The surface we're covering is the exposed edge of a β-sheet and the largely hydrophobic groove between that edge and a neighbouring helix. It belongs to a GNAT family protein from Ruminococcus.

Here is the target: MGKIYFSKREYGTYEIGYTFNRNYQGNGYACESVGAFIRYAFDKIGARRIMAEIDVRNERSFKLCERLGMRREAEFKQVYPSKERGYNDFYIYAILKEEYSK

And here is our starting minibinder, 94 residues long: MKLYKFTEETFEKAREIAREIVREQGFAKLKDAEVEPSEDRIEINVLLDFGKLSVSRKTLLAIFFAVPLTERVVKELNFSENTPIETIVEFPLN

Backbone model:
């Protein structure tokens, strides 16, 4: 099963997340989908701010977010349980409407 | 904590919106849709079947379904623009 999380938050903030099993974790899926979402959210629905949660071990994904113009705003330690051990860390990446067109 | 009004009519209207979007977009079958309050947000859970498409295409189309569903639920059910809503779209990868 694939899963997309889309969250509408307060004050024009939107968040996207996704989960795939290990066999489908190509960076192409994440980059293409996040890029398309950013364009649609800013151009069509008038978003002010877009966020993404990215596992810190997913270097290709967070580097691709940086290439799309997103900034790392936070690192959260040990927030989500891991099936294998303990808890996982994640980054928050974000982009603002005024940053999108520069 | 805000009290969100949920009736059987509210749930059924949300399902109807999901069916309308599926019909309008034409790229998936709606297998299930549920709307529930949670402690700090409204959750919309949807199961779509895209048939035989690449995972990349299914992912993109799931986003294009989730966004208008969320926006129309806000508008048609009269939630405020600041109501926290999370839409989760599941789909087979096969």
């Amino acid at each position: 099963m694939g899963k997309i999380y889309f969250s509408k938050r307060e004050y024009g903030t939107y968040e996207i997340g996704y989960t795939f099993n290990r066999n489908y974790q190509g960076n192409g899926y994440a980059c293409e989908s996040v890029g398309a979402f950013i364009r649609y959210a800013f151009d069509k629905i008038g978003a002010r701010r877009i966020m993404a949660e990215i596992d810190v071990r997913n270097e290709r994904s967070f580097k691709l977010c940086e290439r799309l113009g997103m900034r790392r705003e936070a690192e959260f330690k040990q927030v989500y349980p891991s099936k294998e051990r303990g808890y996982n860390d994640f980054y928050i990446y974000a982009i603002l409407k005024e940053e999108y067109s520069k | 904590m805000k009290l969100y009004k949920f009736t059987e009519e509210t749930f059924e209207k949300a399902r109807e919106i999901a069916r309308e979007i599926v019909r309008e977009q034409g790229f998936a079958k709606l297998k299930d849709a549920e709307v529930e309050p949670s402690e700090d947000r409204i959750e919309i859970n949807v199961l779509l079947d895209f048939g035989k498409l690449s995972v990349s295409r299914k992912t993109l189309l799931a986003i294009f379904f989730a966004v208008p569903l969320t926006e129309r639920v806000v508008k048609e059910l009269n939630f405020s623009e600041n109501t926290p809503i999370e839409t989760i779209v599941e789909f087979p990868l096969n």

Every structure and every effect on binding that I describe is computed, not measured.

The binder's third strand pairs with the target's edge through backbone hydrogen bonds to target Gly2, Ile4, Phe6 and Lys8. Its second helix lies in the groove, against target residues including Phe20, Ser33, Phe37 and Tyr40. All edits are in the binder, and each mutant is built on and compared with the best design so far, which I call the template.

## Mutant 1: positions 67 and 92

If p.Val67Met and p.Pro92Tyr are made, binding is predicted to be comparable. Methionine meets the same target residues as valine, Phe6, Phe37, Tyr40 and Ile45, and tyrosine takes over proline's contact with target Met1. The larger side chains find no new partners, and we keep the template.

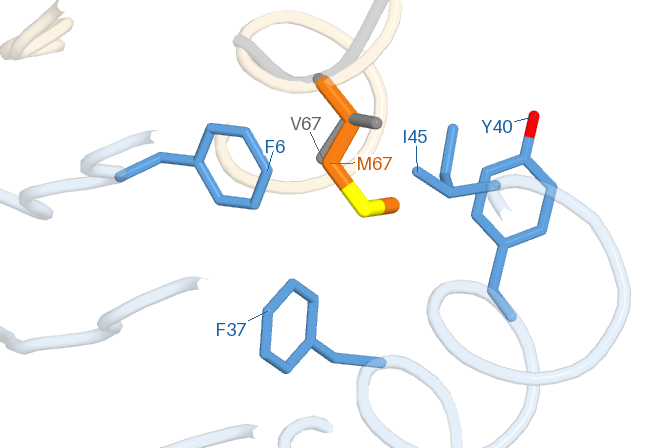
Here is p.Val67Met, old side chain gray and new orange, with target Phe6, Phe37, Tyr40 and Ile45 in blue. Only one of the repeated predictions is pictured each time, with dashes for its possible hydrogen bonds; the text follows the consensus of the predictions, so the two can differ.

## Mutant 2: positions 59, 87 and 89

Engineered into the template, p.Thr59Phe, p.Thr87Ser and p.Val89Arg are predicted to loosen binding greatly. Binder Thr59 normally sits against target Ile4, Phe20 and Ser33, while the other two pair with the target's edge. The mutant can't be placed reliably, so I can only suggest that phenylalanine crowds the groove, or that losing two β-branched residues weakens the strand.

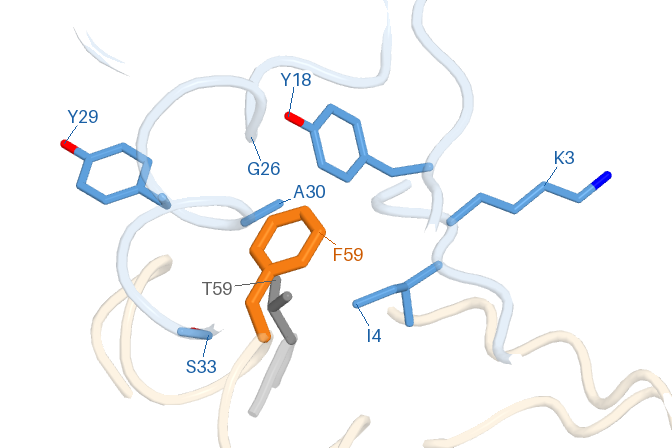
We see p.Thr59Phe with target residues including Ile4, Tyr29, Ala30 and Ser33.

## Mutant 3: positions 27 and 60

If I had to sum up the prediction for p.Phe27Tyr with p.Leu60His in a word, it'd be better. Leucine only grazes target Ser33 and Ala36, whereas histidine hydrogen-bonds to that serine, giving it a polar partner. Binder position 27 has no lasting target contact either way, so histidine is the likelier cause, though it isn't tested alone. Both edits enter the template.

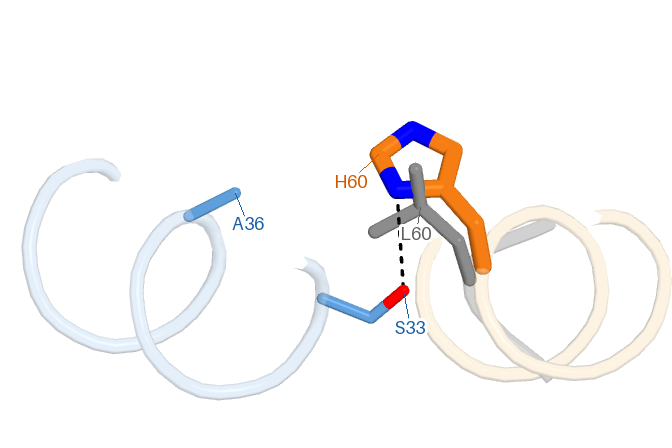
Here p.Leu60His appears beside target Ser33 and Ala36.

## Mutant 4: positions 33 and 70

We assess p.Ala33Val with p.Thr70Ser. Predicted verdict: a large loss. In the template, binder Thr70 rests on target Phe6 and Lys8, and binder Ala33 is off the interface. No dependable arrangement emerges for the mutant. Serine may miss threonine's methyl group, or valine may disturb the binder's fold.

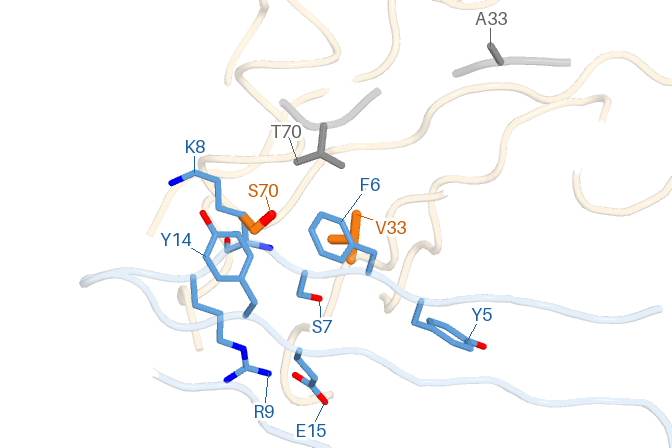
The p.Thr70Ser and p.Ala33Val mutant is laid onto the template's pose, with target residues including Phe6, Lys8 and Tyr14.

## Mutant 5: positions 10 and 86

As modelled, the p.Thr10Glu and p.Glu86Leu mutant looks like neither a better nor a worse binder than the template. Binder position 86 trades a hydrogen bond to target Ser7 for packing against target Tyr5 and Ser7, perhaps an even exchange. Binder position 10 stays out of contact. Neither edit is kept.

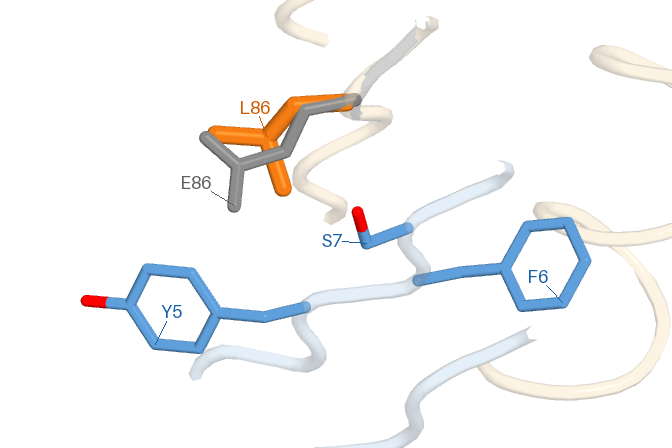
This is p.Glu86Leu with target Tyr5, Phe6 and Ser7.

## Mutant 6: positions 64, 86 and 92

The p.Phe64Leu, p.Glu86Ala and p.Pro92Leu mutant is expected to bind far less avidly than the template. Binder Phe64 covers target Ala36, Phe37 and Tyr40, and leucine holds none of them. Binder Ala86 touches target Tyr5 instead of bonding to Ser7, while Leu92 keeps target Met1. I suspect the lost ring, although binder Phe91 also slips off target Ile4 and Phe20.

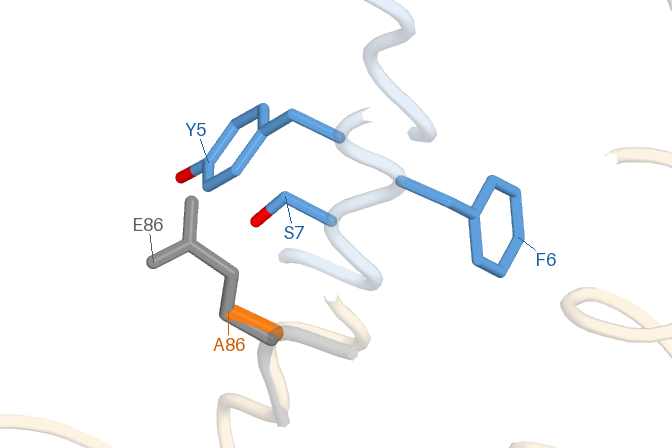
We see p.Glu86Ala alongside target Tyr5, Phe6 and Ser7.

## Mutant 7: positions 91 and 93

If p.Phe91Arg and p.Leu93Phe are made, binding is predicted to be much poorer. Binder Phe91 nestles against target Gly2, Lys3, Ile4 and Phe20; arginine gives up that packing and the backbone bond to Gly2. Binder position 93 keeps target Met1 but loses Gly2, Phe20 and Tyr24. A charged, flexible side chain probably suits this greasy patch badly.

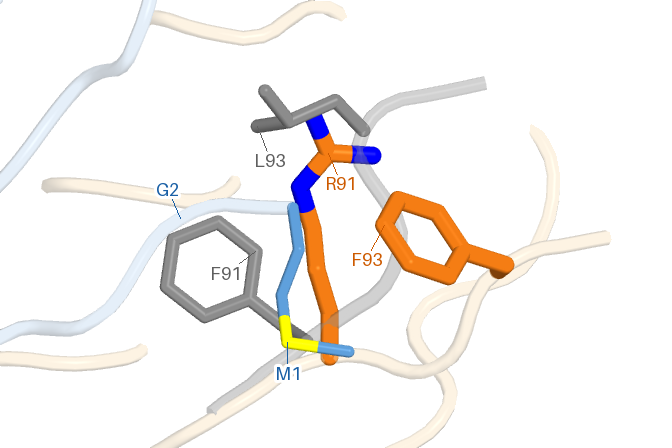
Here are p.Leu93Phe and p.Phe91Arg near target Met1 and Gly2, with the old binder laid onto the new pose.

## Mutant 8: positions 66 and 94

Built into the template, p.Ala66Gln and p.Asn94Leu are expected to loosen binding sharply. The original alanine just brushes target Phe6, as the asparagine does target Tyr24. Glutamine may be too long for the space, but the mutant's placement is too uncertain to tell.

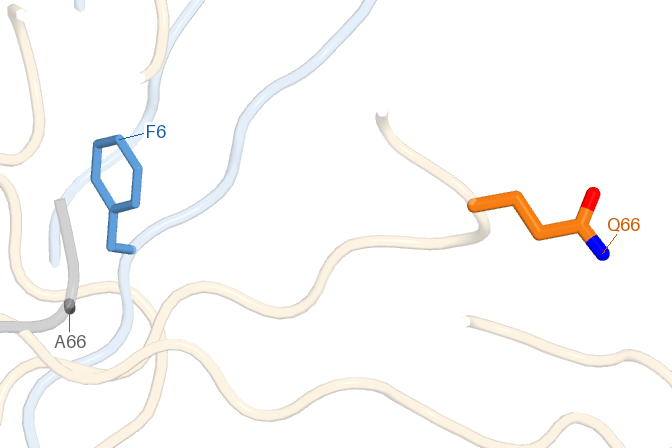
We see p.Ala66Gln by target Phe6, with the mutant laid onto the template's pose.

## Mutant 9: positions 60 and 90

My word for the prediction on p.His60Gln with p.Glu90Asp is worse. Glutamine, though polar, doesn't reproduce histidine's hydrogen bond to target Ser33. Aspartate exchanges packing against target Met1 and Lys3 for a salt bridge to that lysine, which apparently doesn't compensate.

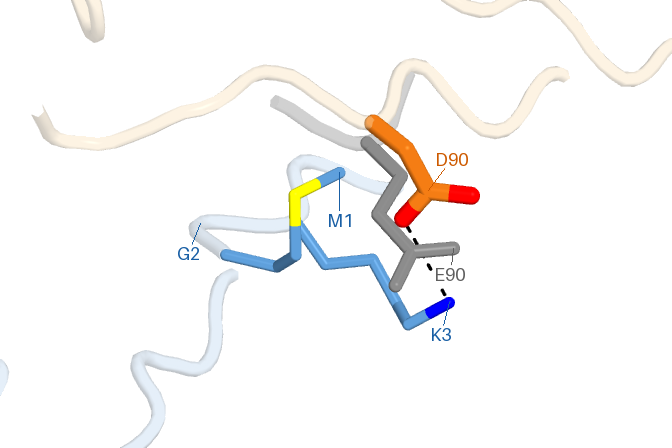
This is p.Glu90Asp with target Met1, Gly2 and Lys3.

## Mutant 10: positions 86 and 90

We assess p.Glu86Asp with p.Glu90Gln. Computed verdict: neutral. Aspartate keeps the hydrogen bond to target Ser7 and adds bonding and packing with target Tyr5. Glutamine lies against target Met1 and Lys3 as glutamate does, so that negative charge seems dispensable. The template stands.

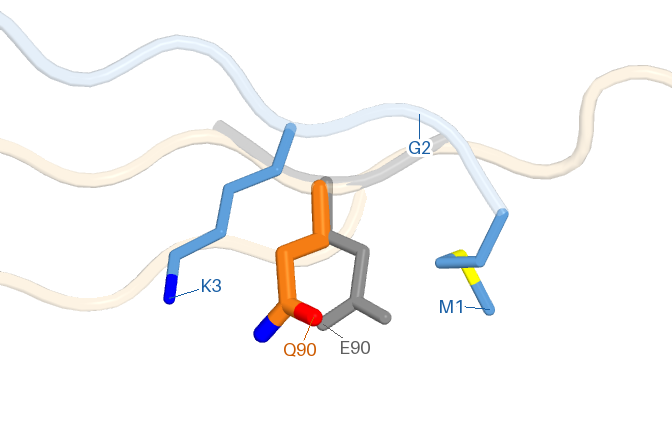
Here p.Glu90Gln appears beside target Met1, Gly2 and Lys3.

## Mutant 11: positions 25, 68 and 86

As modelled, the p.Gln25Gly, p.Pro68Ala and p.Glu86Leu mutant looks like a better binder than the template. Leucine rests against target Ser7 in place of a hydrogen bond, while the other two positions make no steady contact before or after. Elsewhere, binder Ala66 settles onto target Phe6, and binder Thr83 gains a backbone hydrogen bond to target Lys8.

The same leucine appears in mutant 5 without a gain, so I look to the other edits. Proline lacks the amide hydrogen a helix needs, and alanine may let the binding helix sit better, but that is an inference. All three edits join the template.

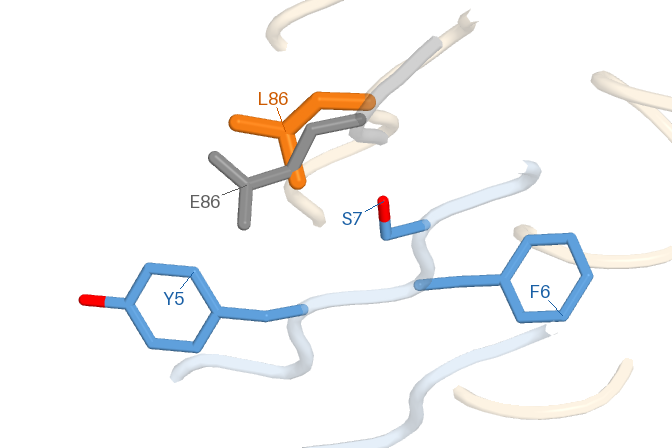
We see p.Glu86Leu next to target Tyr5, Phe6 and Ser7.

## Mutant 12: positions 55, 70 and 84

The p.Val55Met, p.Thr70Asn and p.Pro84Trp mutant is predicted to bind less avidly than the template. Methionine adds target Phe20 and Tyr24 to valine's contact with Tyr29. Tryptophan, replacing a scarcely engaged proline, bonds to target Ser7 and leans on Arg9. But asparagine keeps only target Phe6, losing Lys8, and the contacts just gained by binder Ala66 and Thr83 disappear. Those losses may outweigh the additions at the rim.

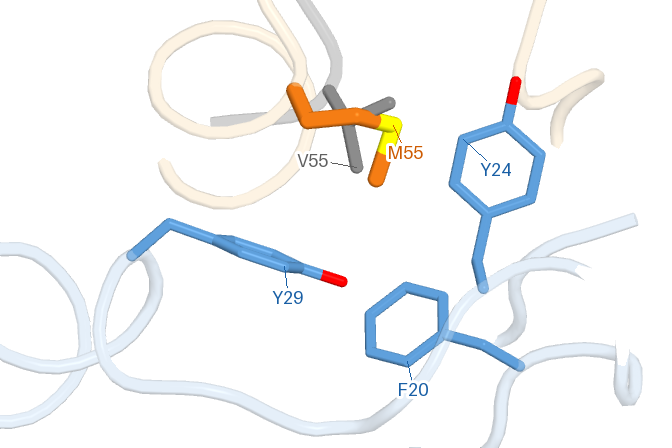
This is p.Val55Met with target Phe20, Tyr24 and Tyr29.

## Mutant 13: positions 30, 60 and 86

If p.Leu30Ile, p.His60Leu and p.Leu86Arg are made, binding is expected to be poorer. Binder Leu60 touches target Ser33 but can't supply histidine's hydrogen bond. Arginine turns packing against target Ser7 into a hydrogen bond, and binder position 30 remains off the interface. Binder Asn82 and Thr83 also lose their bonds to target Tyr11 and Lys8, so the blame may be shared.

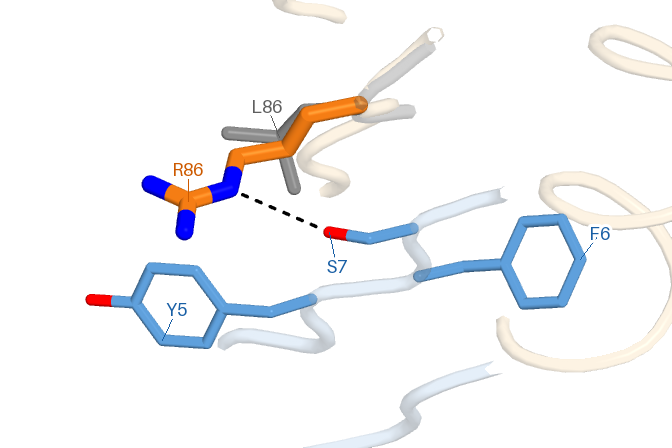
Here p.Leu86Arg appears with target Tyr5, Phe6 and Ser7.

## Mutant 14: positions 47, 64 and 74

Engineered into the template, p.Leu47Phe, p.Phe64Leu and p.Val74Glu are predicted to loosen binding greatly. Binder Phe47 firms up a glancing contact with target Met1, and Glu74 adds a salt bridge to its position's contact with target Lys8. Binder Leu64, however, keeps only target Tyr40, leaving Ala36 and Phe37. Again the missing ring is my suspect.

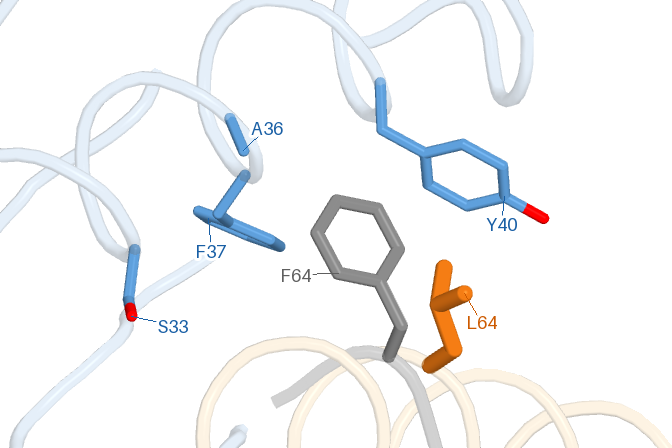
We see p.Phe64Leu with target Ser33, Ala36, Phe37 and Tyr40.

## Mutant 15: positions 55, 63 and 92

In a word, the prediction for p.Val55Ile, p.Ile63Met and p.Pro92Gly is neutral. The new isoleucine reaches target Tyr24 as well as Tyr29. Methionine retains target Ile4, Ile16, Ser33 and Phe37 and adds Val34, while glycine nearly lets go of target Met1. With binder Ala66 and Thr83 also losing contacts, the changes may cancel. We keep the template.

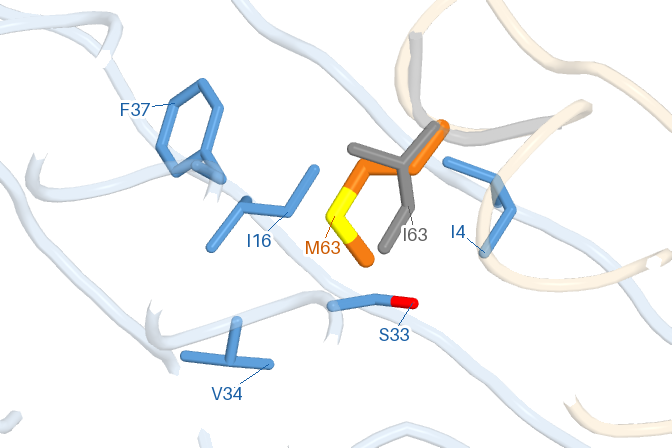
This is p.Ile63Met among target Ile4, Ile16, Ser33, Val34 and Phe37.

## Mutant 16: positions 64 and 87

We assess p.Phe64Tyr with p.Thr87Glu. Predicted verdict: a large loss. Tyrosine loses target Phe37 and Tyr40 and only skims Ala36, perhaps because its hydroxyl is costly to bury. Glutamate preserves the backbone bond to target Phe6, although it is a poorer strand former than threonine and may contribute.

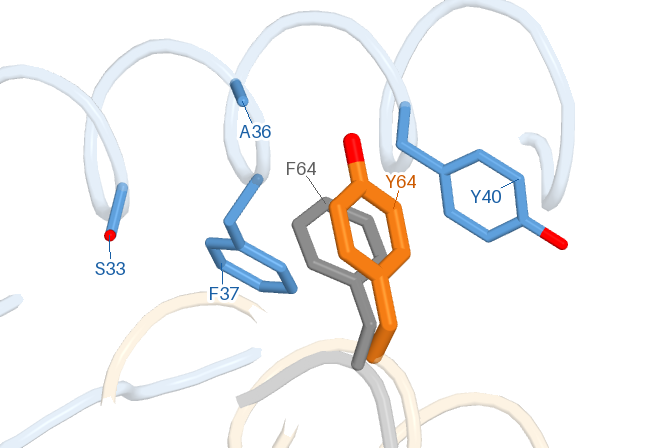
Here p.Phe64Tyr appears beside target Ser33, Ala36, Phe37 and Tyr40.

## Mutant 17: positions 66 and 90

As computed, the p.Ala66Val and p.Glu90Pro mutant looks like a worse binder than the template. Valine adds target Ile4 to alanine's contact with Phe6. Proline still touches target Lys3 but forms no salt bridge. Since glutamine is tolerated there, I suspect proline's constraint on the strand, or crowding by valine, more than the lost charge.

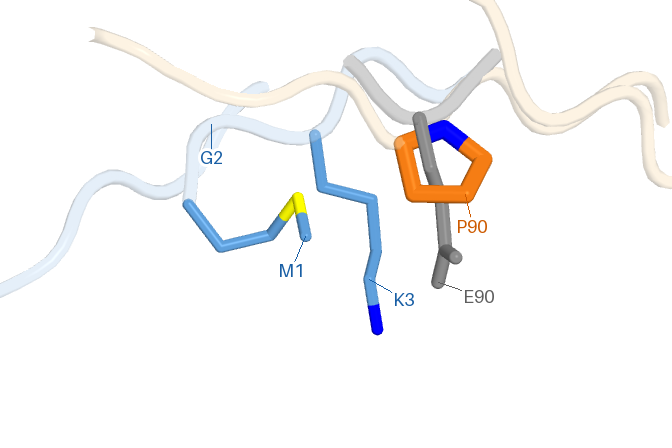
We see p.Glu90Pro with target Met1, Gly2 and Lys3.

## Mutant 18: positions 64 and 91

The p.Phe64Tyr and p.Phe91Arg mutant is predicted to bind far less avidly than the template. Tyrosine holds target Tyr40 but loses Ala36 and Phe37. Arginine keeps the backbone bond to target Gly2 but abandons Ile4 and Phe20. Strand pairing apparently can't make up for lost hydrophobic packing.

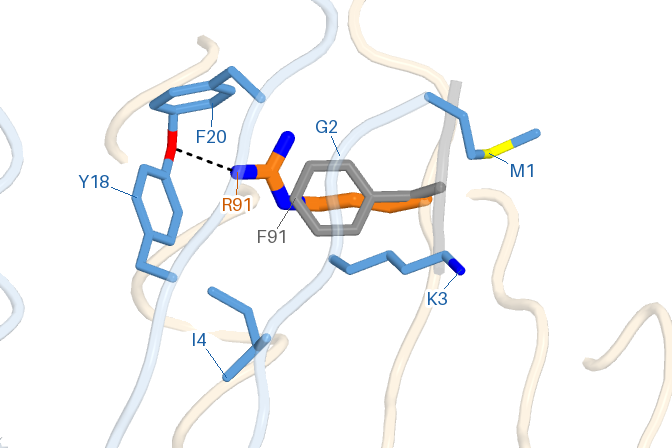
This is p.Phe91Arg with target residues including Gly2, Ile4 and Phe20.

## What this target wants

The best design overall is mutant 11, carrying p.Gln25Gly, p.Phe27Tyr, p.Leu60His, p.Pro68Ala and p.Glu86Leu. It is predicted to bind far better than the start, through a confidently modelled interface.

Here is its sequence: MKLYKFTEETFEKAREIAREIVREGGYAKLKDAEVEPSEDRIEINVLLDFGKLSVSRKTHLAIFFAVALTERVVKELNFSENTPILTIVEFPLN

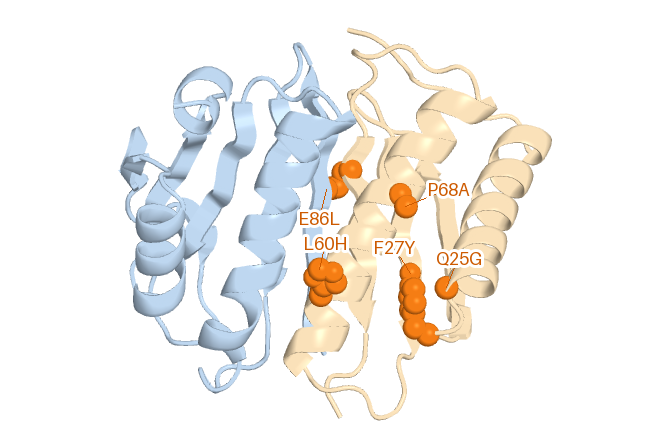
The whole final complex has the target in pale blue and the binder in pale orange, with side chains that differ from the start as orange spheres.

Every mutant combines edits, so lessons about single positions remain inferences. The predictions favor a binder strand whose positions 85, 87, 89 and 91 pair with the target's edge, with β-branched residues at the first three and phenylalanine at 91 to cover target Ile4 and Phe20. Binder Leu93 extends that hydrophobic cover.

Along the binder's helix, they favor histidine at 60 to bond with target Ser33, and hydrophobic side chains at 63 and 67, where methionine also fits. Phenylalanine at 64, over target Ala36, Phe37 and Tyr40, has the most consistent support: every mutant with leucine or tyrosine there fares far worse. They also lean toward a small alanine at 66 and threonine at 70, both against target Phe6.

Binder positions 86 and 92 seem more forgiving. The predictions argue against arginine at 91, a bulky ring at 59, and proline within the binding helix or pairing strand. Above all, they favor preserving the packing in the groove over collecting extra contacts around its rim.